Biochemist: The target is a DUF3572 domain-containing protein from Hyphomicrobiales: MQNRSIPRFKQRLSSQDAEILAIAALTFLAAEPERLERFVALSGLTPENLRAAAATPGFLAAVLDHLCSDELLLLAFAANGEHDPAMIEEARTILSPPPTEA

The starting nanobody, numbered sequentially along its chain, is: QVQLQESGGGLVQAGGSLRVSCAASGRKFSTYFFAWFRQAPGKEREFLAAMLDDIFTLYGDSVRGRFTISRDYAKNSVDLQLDGLRPEDTAVYYCAAIKPGGNPTKIEDYDYWGQGTQVTVSS

In silico complex, binder last:
């Protein structure tokens, strides 16, 4: 008799999947200069520091925070790439965990 | 519209190295993922690596640590350095580009494809 734990369903969105989704969102914003300029301006960035900011740990979370704070933009991104808006929200949460105090 | 052309394929001995290049022309490329896929005879096309500009890179599990994707701005090309080659790496290697907003690991999201370059690894 085989002693096995019940297989769990695949995990929800993985950390890597969340990063991939955030990068897709960045390319969506960058395809329209007004959308990218708005993200840069609202995030306190400048065109000169955007590339350096993109290399920081918090950048991808900021991209998703921007989308999730603008429902029309979020839905436009979701429709463009056939993404589930709920998965976009989950990705934001995965990439932006609150600081751990424990 | 993006036009892609691969080069650099050939015959190499197992354990050897090879560099394949994807020349891209047409539209501005800063918002596109460029990726390498391969297809061995009788198998489905397999994702190998992708990059967005020179900032974000992704690798498939089967090639992580052996293959390196890079950008050559002088040639306007996206290159894949193939190290530690094995006979099972024998395949046609394809360059592809994804439209903005697409998922770089999903083959169906890629709109632009090159003709492919053959890599053959002898034992």
């Amino acid at each position: 008799m085989q002693n096995r734990s019940i297989p769990r369903f695949k995990q929800r969105l993985s950390s890597q999947d969340a990063e991939i989704l955030a990068i897709a969102a960045l390319t969506f914003l960058a395809a329209e200069p007004e959308r990218l300029e708005r993200f840069v301006a609202l995030s306190g960035l400048t065109p000169e520091n955007l590339r350096a900011a993109a290399a920081t740990p918090g950048f991808l979370a900021a991209v998703l925070d921007h989308l999730c704070s603008d429902e029309l933009l979020l839905l436009a991104f979701a429709a463009n790439g056939e993404h589930d808006p709920a998965m976009i929200e989950e990705a934001r949460t995965i990439l932006s965990p609150p600081p751990t105090e424990a | 519209q993006v036009q892609l052309q691969e080069s650099g394929g050939g015959l190499v001995q197992a354990g050897g190295s090879l560099r394949v290049s994807c020349a891209a022309s047409g539209r501005k490329f800063s918002t596109y993922f460029f990726a390498w896929f391969r297809q061995a005879p009788g198998k489905e096309r397999e994702f190998l690596a992708a990059m967005l500009d020179d900032i974000f890179t992704l690798y498939g599990d089967s090639v992580r640590g052996r293959f390196t994707i890079s950008r050559d701005y002088a040639k306007n090309s996206v290159d894949l350095q193939l190290d530690g080659l094995r006979p099972e790496d024998t395949a046609v290697y394809y360059c592809a580009a994804i439209k903005p907003g697409g998922n770089p690991t999903k083959i169906e999201d890629y709109d632009y494809w090159g003709q492919g370059t053959q890599v053959t690894v002898s034992s």

Structural biologist: Nothing here is measured; all structures and effects on binding are a model's predictions.

Biochemist: Is it fair to say that the binder change G102K outperforms the starting design?

Structural biologist: Yes, it is predicted to do far better, and it becomes the parent sequence. In CDR3, glycine only grazes target A24, while lysine also brushes N80, G81 and E82. These contacts are light, so the gain may come from placing a positive charge near acidic E82.

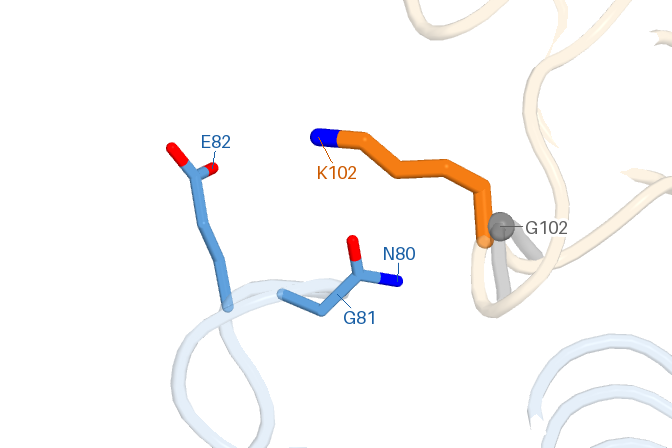
G102K, with the old residue in gray, the new in orange and target N80, G81 and E82 in blue. In every panel, a dashed line is a polar contact in that particular model; the discussion ignores those that don't recur across predictions.

Biochemist: How is binding affected by P100K?

Structural biologist: Negatively, in the model, so the parent sequence stands. Like proline, this CDR3 lysine rests against target T27 and A31 and makes a backbone hydrogen bond to N80. Binder L52 even gains target A30, so the contacts don't explain the decline.

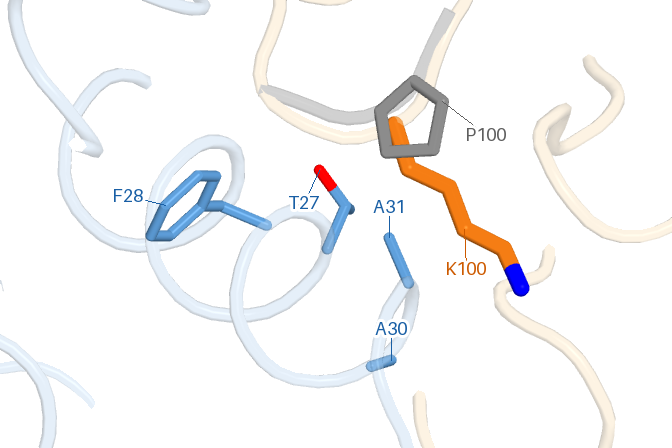
P100K beside target T27, F28, A30 and A31.

Biochemist: Does binding get worse or better with G101I and P104W together?

Structural biologist: Far worse, by prediction, and neither is kept. Binder G101 hydrogen-bonds through its backbone to target T27 and H83, and binder P104 skims target I20. The variant has no reliable bound structure. Either larger side chain might crowd CDR3 off the surface.

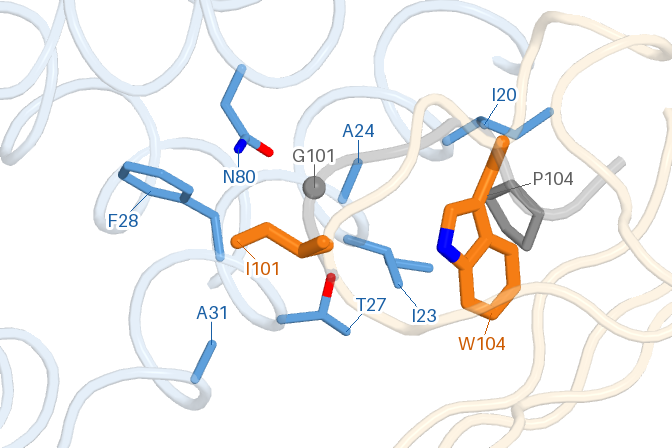
G101I and P104W with target I20, I23, T27, F28 and N80.

Biochemist: Against the parent sequence, does F33L with G101Y improve binding?

Structural biologist: No, predicted binding falls steeply, and both are dropped. F33, in the binder's CDR1, normally leans on target T27, which the glycine backbone also holds. The model can't place this variant with confidence, and the paired changes leave the blame unassigned.

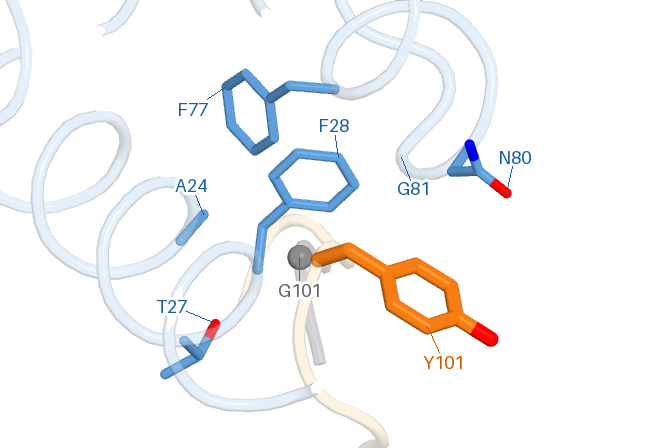
G101Y among target A24, T27, F28, F77, N80 and G81.

Biochemist: Give me a call on K102E: keep, cut or indifferent?

Structural biologist: Cut; binding is expected to be much weaker. Lysine lies near target N80, G81 and E82, whereas glutamate yields no dependable pose. Repulsion from E82 is plausible, and fits the earlier benefit of a positive charge here.

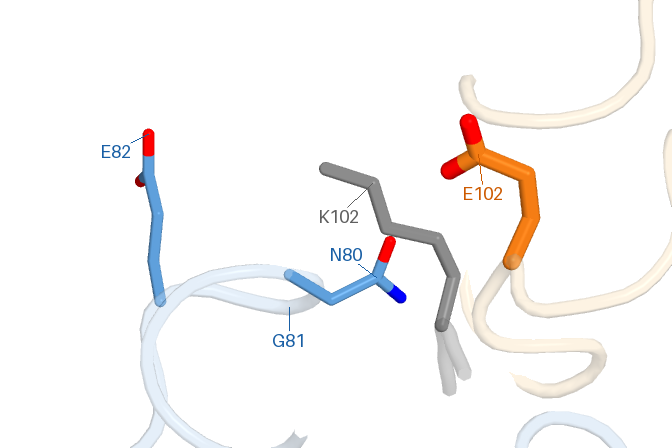
K102E near target N80, G81 and E82.

Biochemist: How do you rate P104Y?

Structural biologist: Beneficial, the model suggests, and it joins the parent sequence. Proline hardly reaches target I20, but tyrosine lies against both I20 and I23, and binder L52 gains target L26 and A30. The broad ring probably covers this greasy stretch of helix more fully.

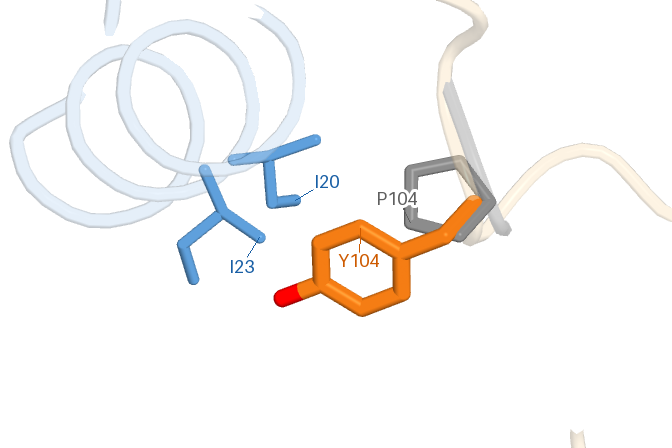
P104Y with target I20 and I23.

Biochemist: Does G101L outperform the parent sequence?

Structural biologist: No, it is predicted to underperform badly, so glycine stays. No convincing complex emerges with leucine. This time the change stands alone, suggesting that the close backbone approach to target T27 and H83 leaves little room for a side chain.

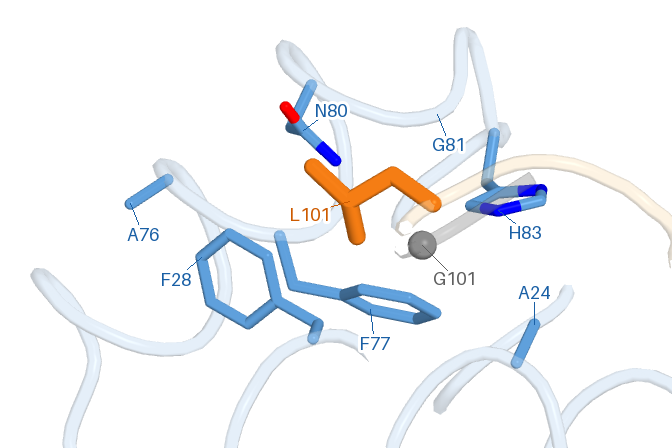
G101L laid onto the earlier design's pose, with target A24, F28, F77, N80 and H83.

Biochemist: What do L52I and Y104F together do to binding?

Structural biologist: Little, by prediction, and the parent sequence is unchanged. Phenylalanine covers target I20 and I23 as tyrosine does, hinting that the hydroxyl is dispensable. In CDR2, isoleucine keeps target L26 and T27 but loses A30, while binder I55 picks up target L36.

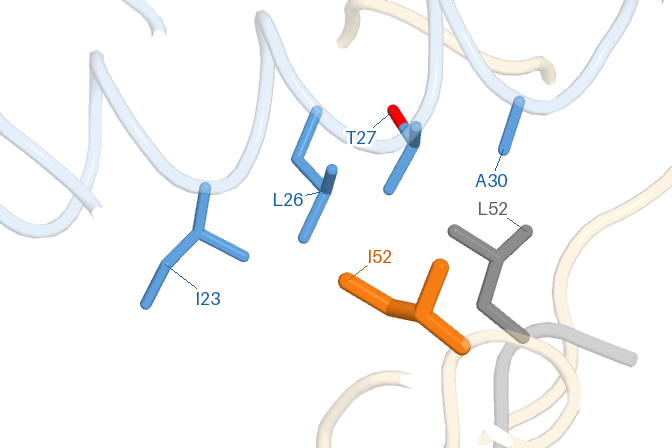
L52I beside target I23, L26, T27 and A30.

Biochemist: Is binding better or worse with Y104V?

Structural biologist: Worse, the model says, so tyrosine remains. Valine loses target I20 and I23 and finds no stable partner, while binder L52 trades target L26 and A30 for I23. Valine is hydrophobic too, but seems too short to span the gap.

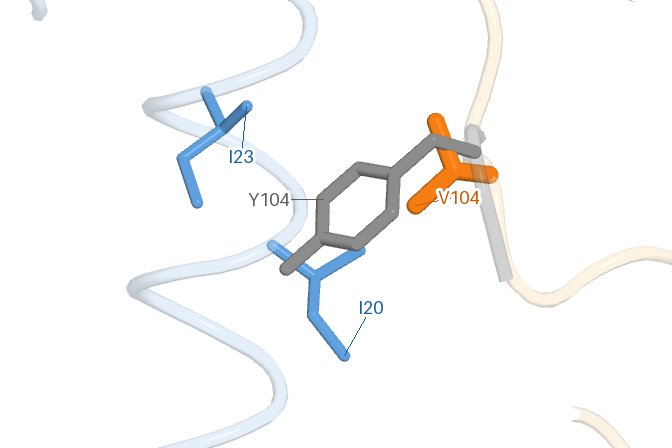
Y104V with target I20 and I23.

Biochemist: Compared with the parent sequence, does F56E improve binding?

Structural biologist: No, computed binding declines, and the change is discarded. This CDR2 phenylalanine sits against target I23, L26 and A54; glutamate retains only I23. Other contacts rearrange, with binder I55 exchanging target L50 for L26 and T27. A carboxylate probably pays dearly for shedding water against so nonpolar a patch.

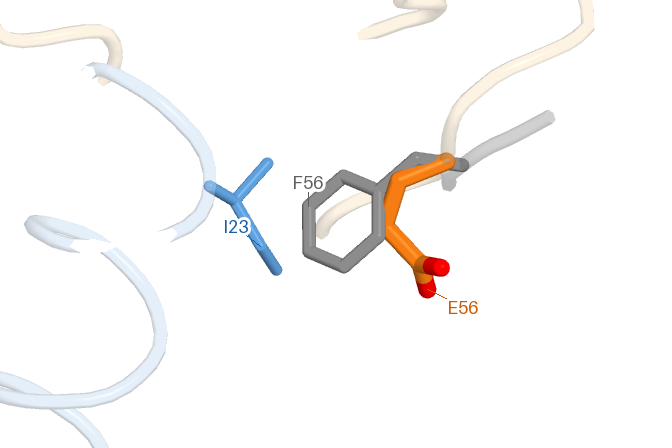
F56E near target I23, with the old binder laid onto the new pose.

Biochemist: Keep, cut or indifferent on F33I?

Structural biologist: Indifferent; predicted binding is flat, so the parent sequence retains phenylalanine. Both side chains meet target T27, and binder K102 now settles against target G81. That T27 contact apparently doesn't require an aromatic ring.

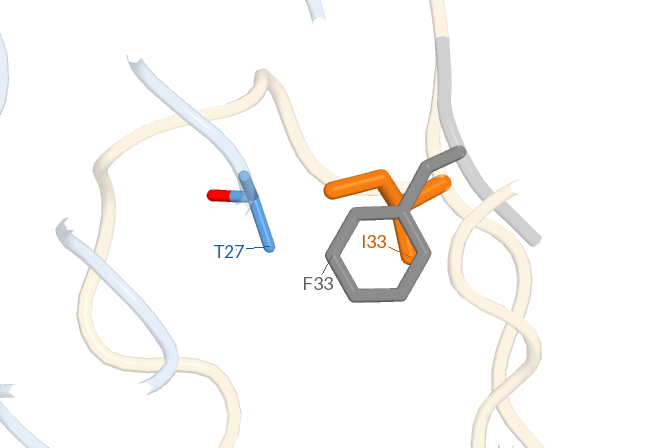
F33I beside target T27.

Biochemist: How would you rate G101R?

Structural biologist: Very harmful, by prediction, and it isn't kept. Glycine's backbone bonds to target T27 and H83 give way to a complex the model can't settle. Arginine is flexible and charged, yet fares like leucine, which points to size more than polarity.

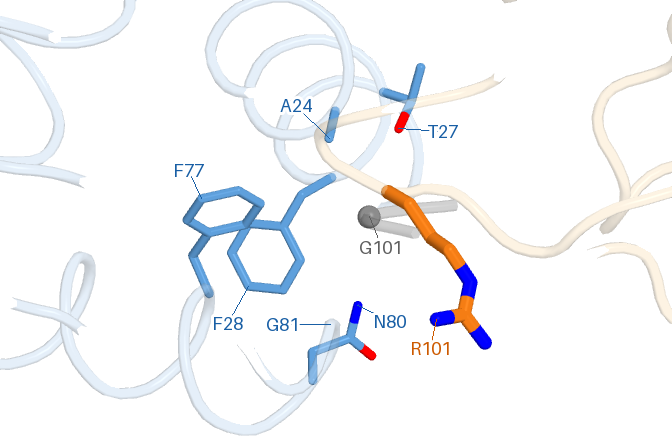
G101R laid onto the earlier design's pose, with target A24, T27, F28, F77, N80 and G81.

Biochemist: Would you say L52I with P100K outperforms the parent sequence?

Structural biologist: Yes, in the model it does, and both are carried forward. Isoleucine keeps target T27 but loses L26 and A30. Lysine keeps target T27 and A31 but loses proline's backbone bond to N80. Those losses don't explain a gain. P100K alone hurts in an earlier background, and L52I is neutral when paired with Y104F, so neither earns the credit alone.

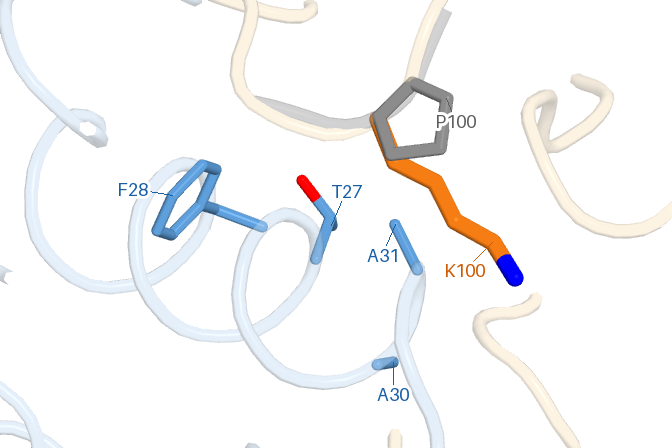
P100K with target T27, F28, A30 and A31.

Biochemist: How is binding affected by G101A?

Structural biologist: Very negatively, the prediction says, so glycine is retained. Alanine adds only a methyl group where the backbone bonds to target T27 and H83, yet no trustworthy pose results. The fit may be that tight, or the loop may need backbone angles that only glycine adopts easily.

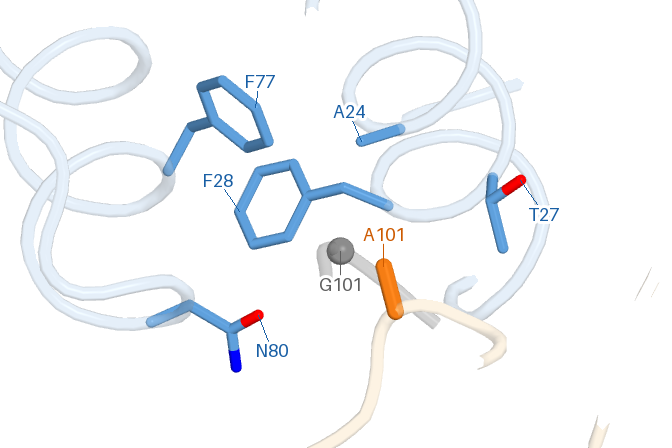
G101A among target A24, T27, F28, F77 and N80.

Biochemist: Does N103Q make binding worse or better?

Structural biologist: Far worse, as modelled, and it is dropped. This CDR3 asparagine lightly touches target I20, A24 and H83. Glutamine instead lies against target F28, F77, N80 and G81, and the nanobody shifts. Its framework residues F37 and R45 reach the target, but its F56 loses target I23 and L60, and its K100 loses target T27. The extra methylene seems to buy new contacts at the cost of better ones.

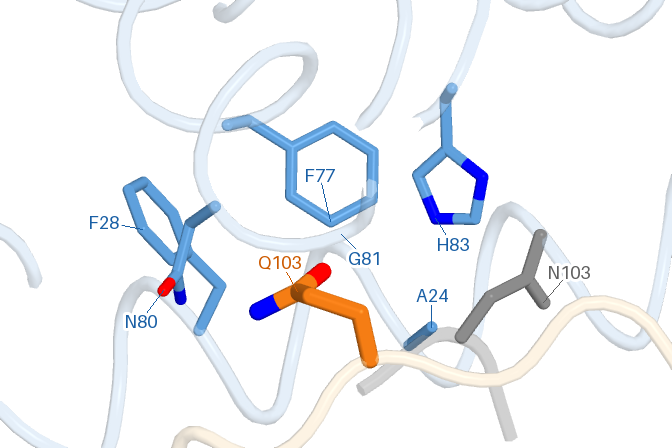
N103Q with target A24, F28, F77, N80, G81 and H83, the old binder laid onto the new pose.

Biochemist: Does F56M improve on the parent sequence?

Structural biologist: Yes, predicted binding improves, and methionine is adopted. It keeps target L26 and A54, gives up I23 and L60, and reaches F59, while binder I55 gains target L26. A flexible nonpolar chain may follow this hydrophobic surface better than a rigid ring.

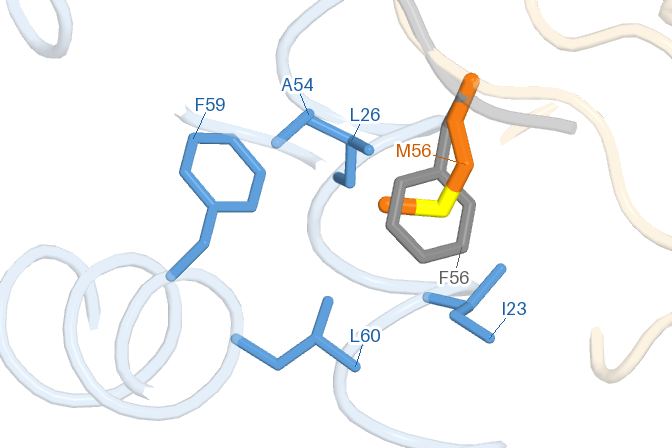
F56M among target I23, L26, A54, F59 and L60.

Biochemist: What's your call on G101W: keep, cut or indifferent?

Structural biologist: Cut; expected binding worsens greatly. Tryptophan does contact target F28, A31, F77, N80 and G81, hydrogen-bonds to the N80 backbone and preserves the bond to H83. But the backbone bond to target T27 passes to binder K100, and binder K102 loses target G81. Accommodating the ring may strain the loop more than the added contacts repay.

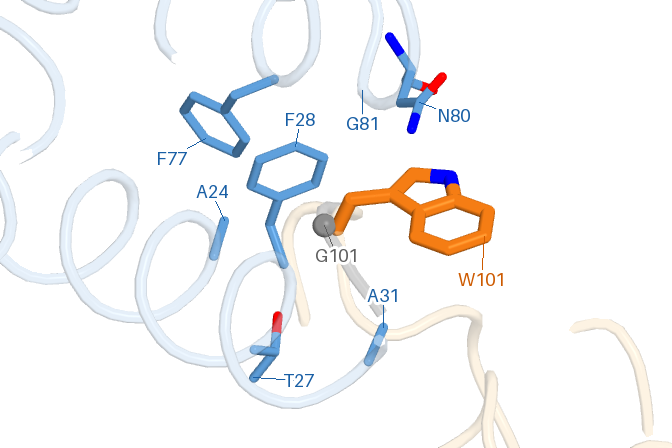
G101W among target A24, T27, F28, A31, F77, N80 and G81.

Biochemist: How do you rate M56E?

Structural biologist: Strongly harmful, by prediction, so methionine stays. It nestles against target L26, A54 and F59, whereas the glutamate variant can't be placed reliably. As with F56E, a negative charge appears ill suited to this oily patch.

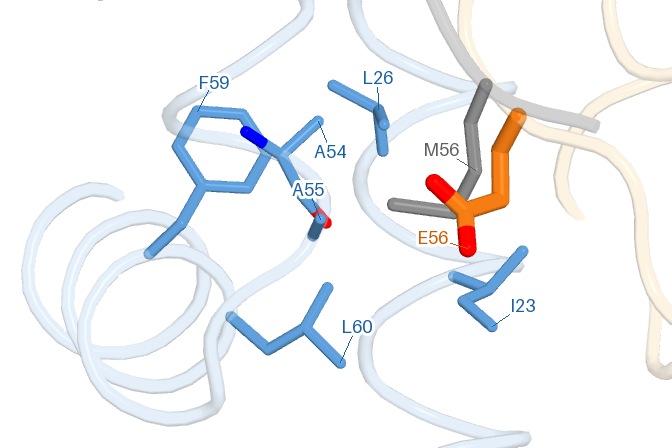
M56E with target I23, L26, A54, A55, F59 and L60.

Biochemist: Which design comes out best overall?

Structural biologist: The one carrying L52I, F56M, P100K, G102K and P104Y, which has a confidently modelled interface and is predicted to bind far better than the start: QVQLQESGGGLVQAGGSLRVSCAASGRKFSTYFFAWFRQAPGKEREFLAAMIDDIMTLYGDSVRGRFTISRDYAKNSVDLQLDGLRPEDTAVYYCAAIKKGKNYTKIEDYDYWGQGTQVTVSS

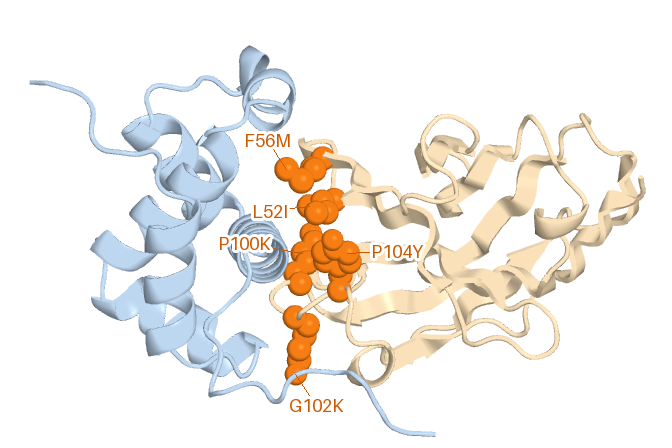
The whole final complex, with the target pale blue, the binder pale orange and side chains that differ from the start as orange spheres.

Biochemist: What does this target want from a binder?

Structural biologist: The predictions favor nonpolar cover for its helices and a closely fitted CDR3 backbone. Binder G101 supplies that fit, bonding to target T27 and H83. Next to it, lysine is favored at 102, forming a salt bridge with target E82 in the final model. Binder position 104 prefers an aromatic ring over target I20 and I23: tyrosine, or probably phenylalanine.

In CDR2, methionine at 56 suits target L26, A54 and F59, while binder I55 covers target L26, L36 and L50. Hydrophobic residues at binder positions 33 and 52 meet target T27, and lysine at 100 is favored only in the background containing I52 and Y104.

The predictions argue against replacing the binder's G101, even with alanine, and against glutamate at 56 or 102, glutamine at 103 and a short side chain such as valine at 104.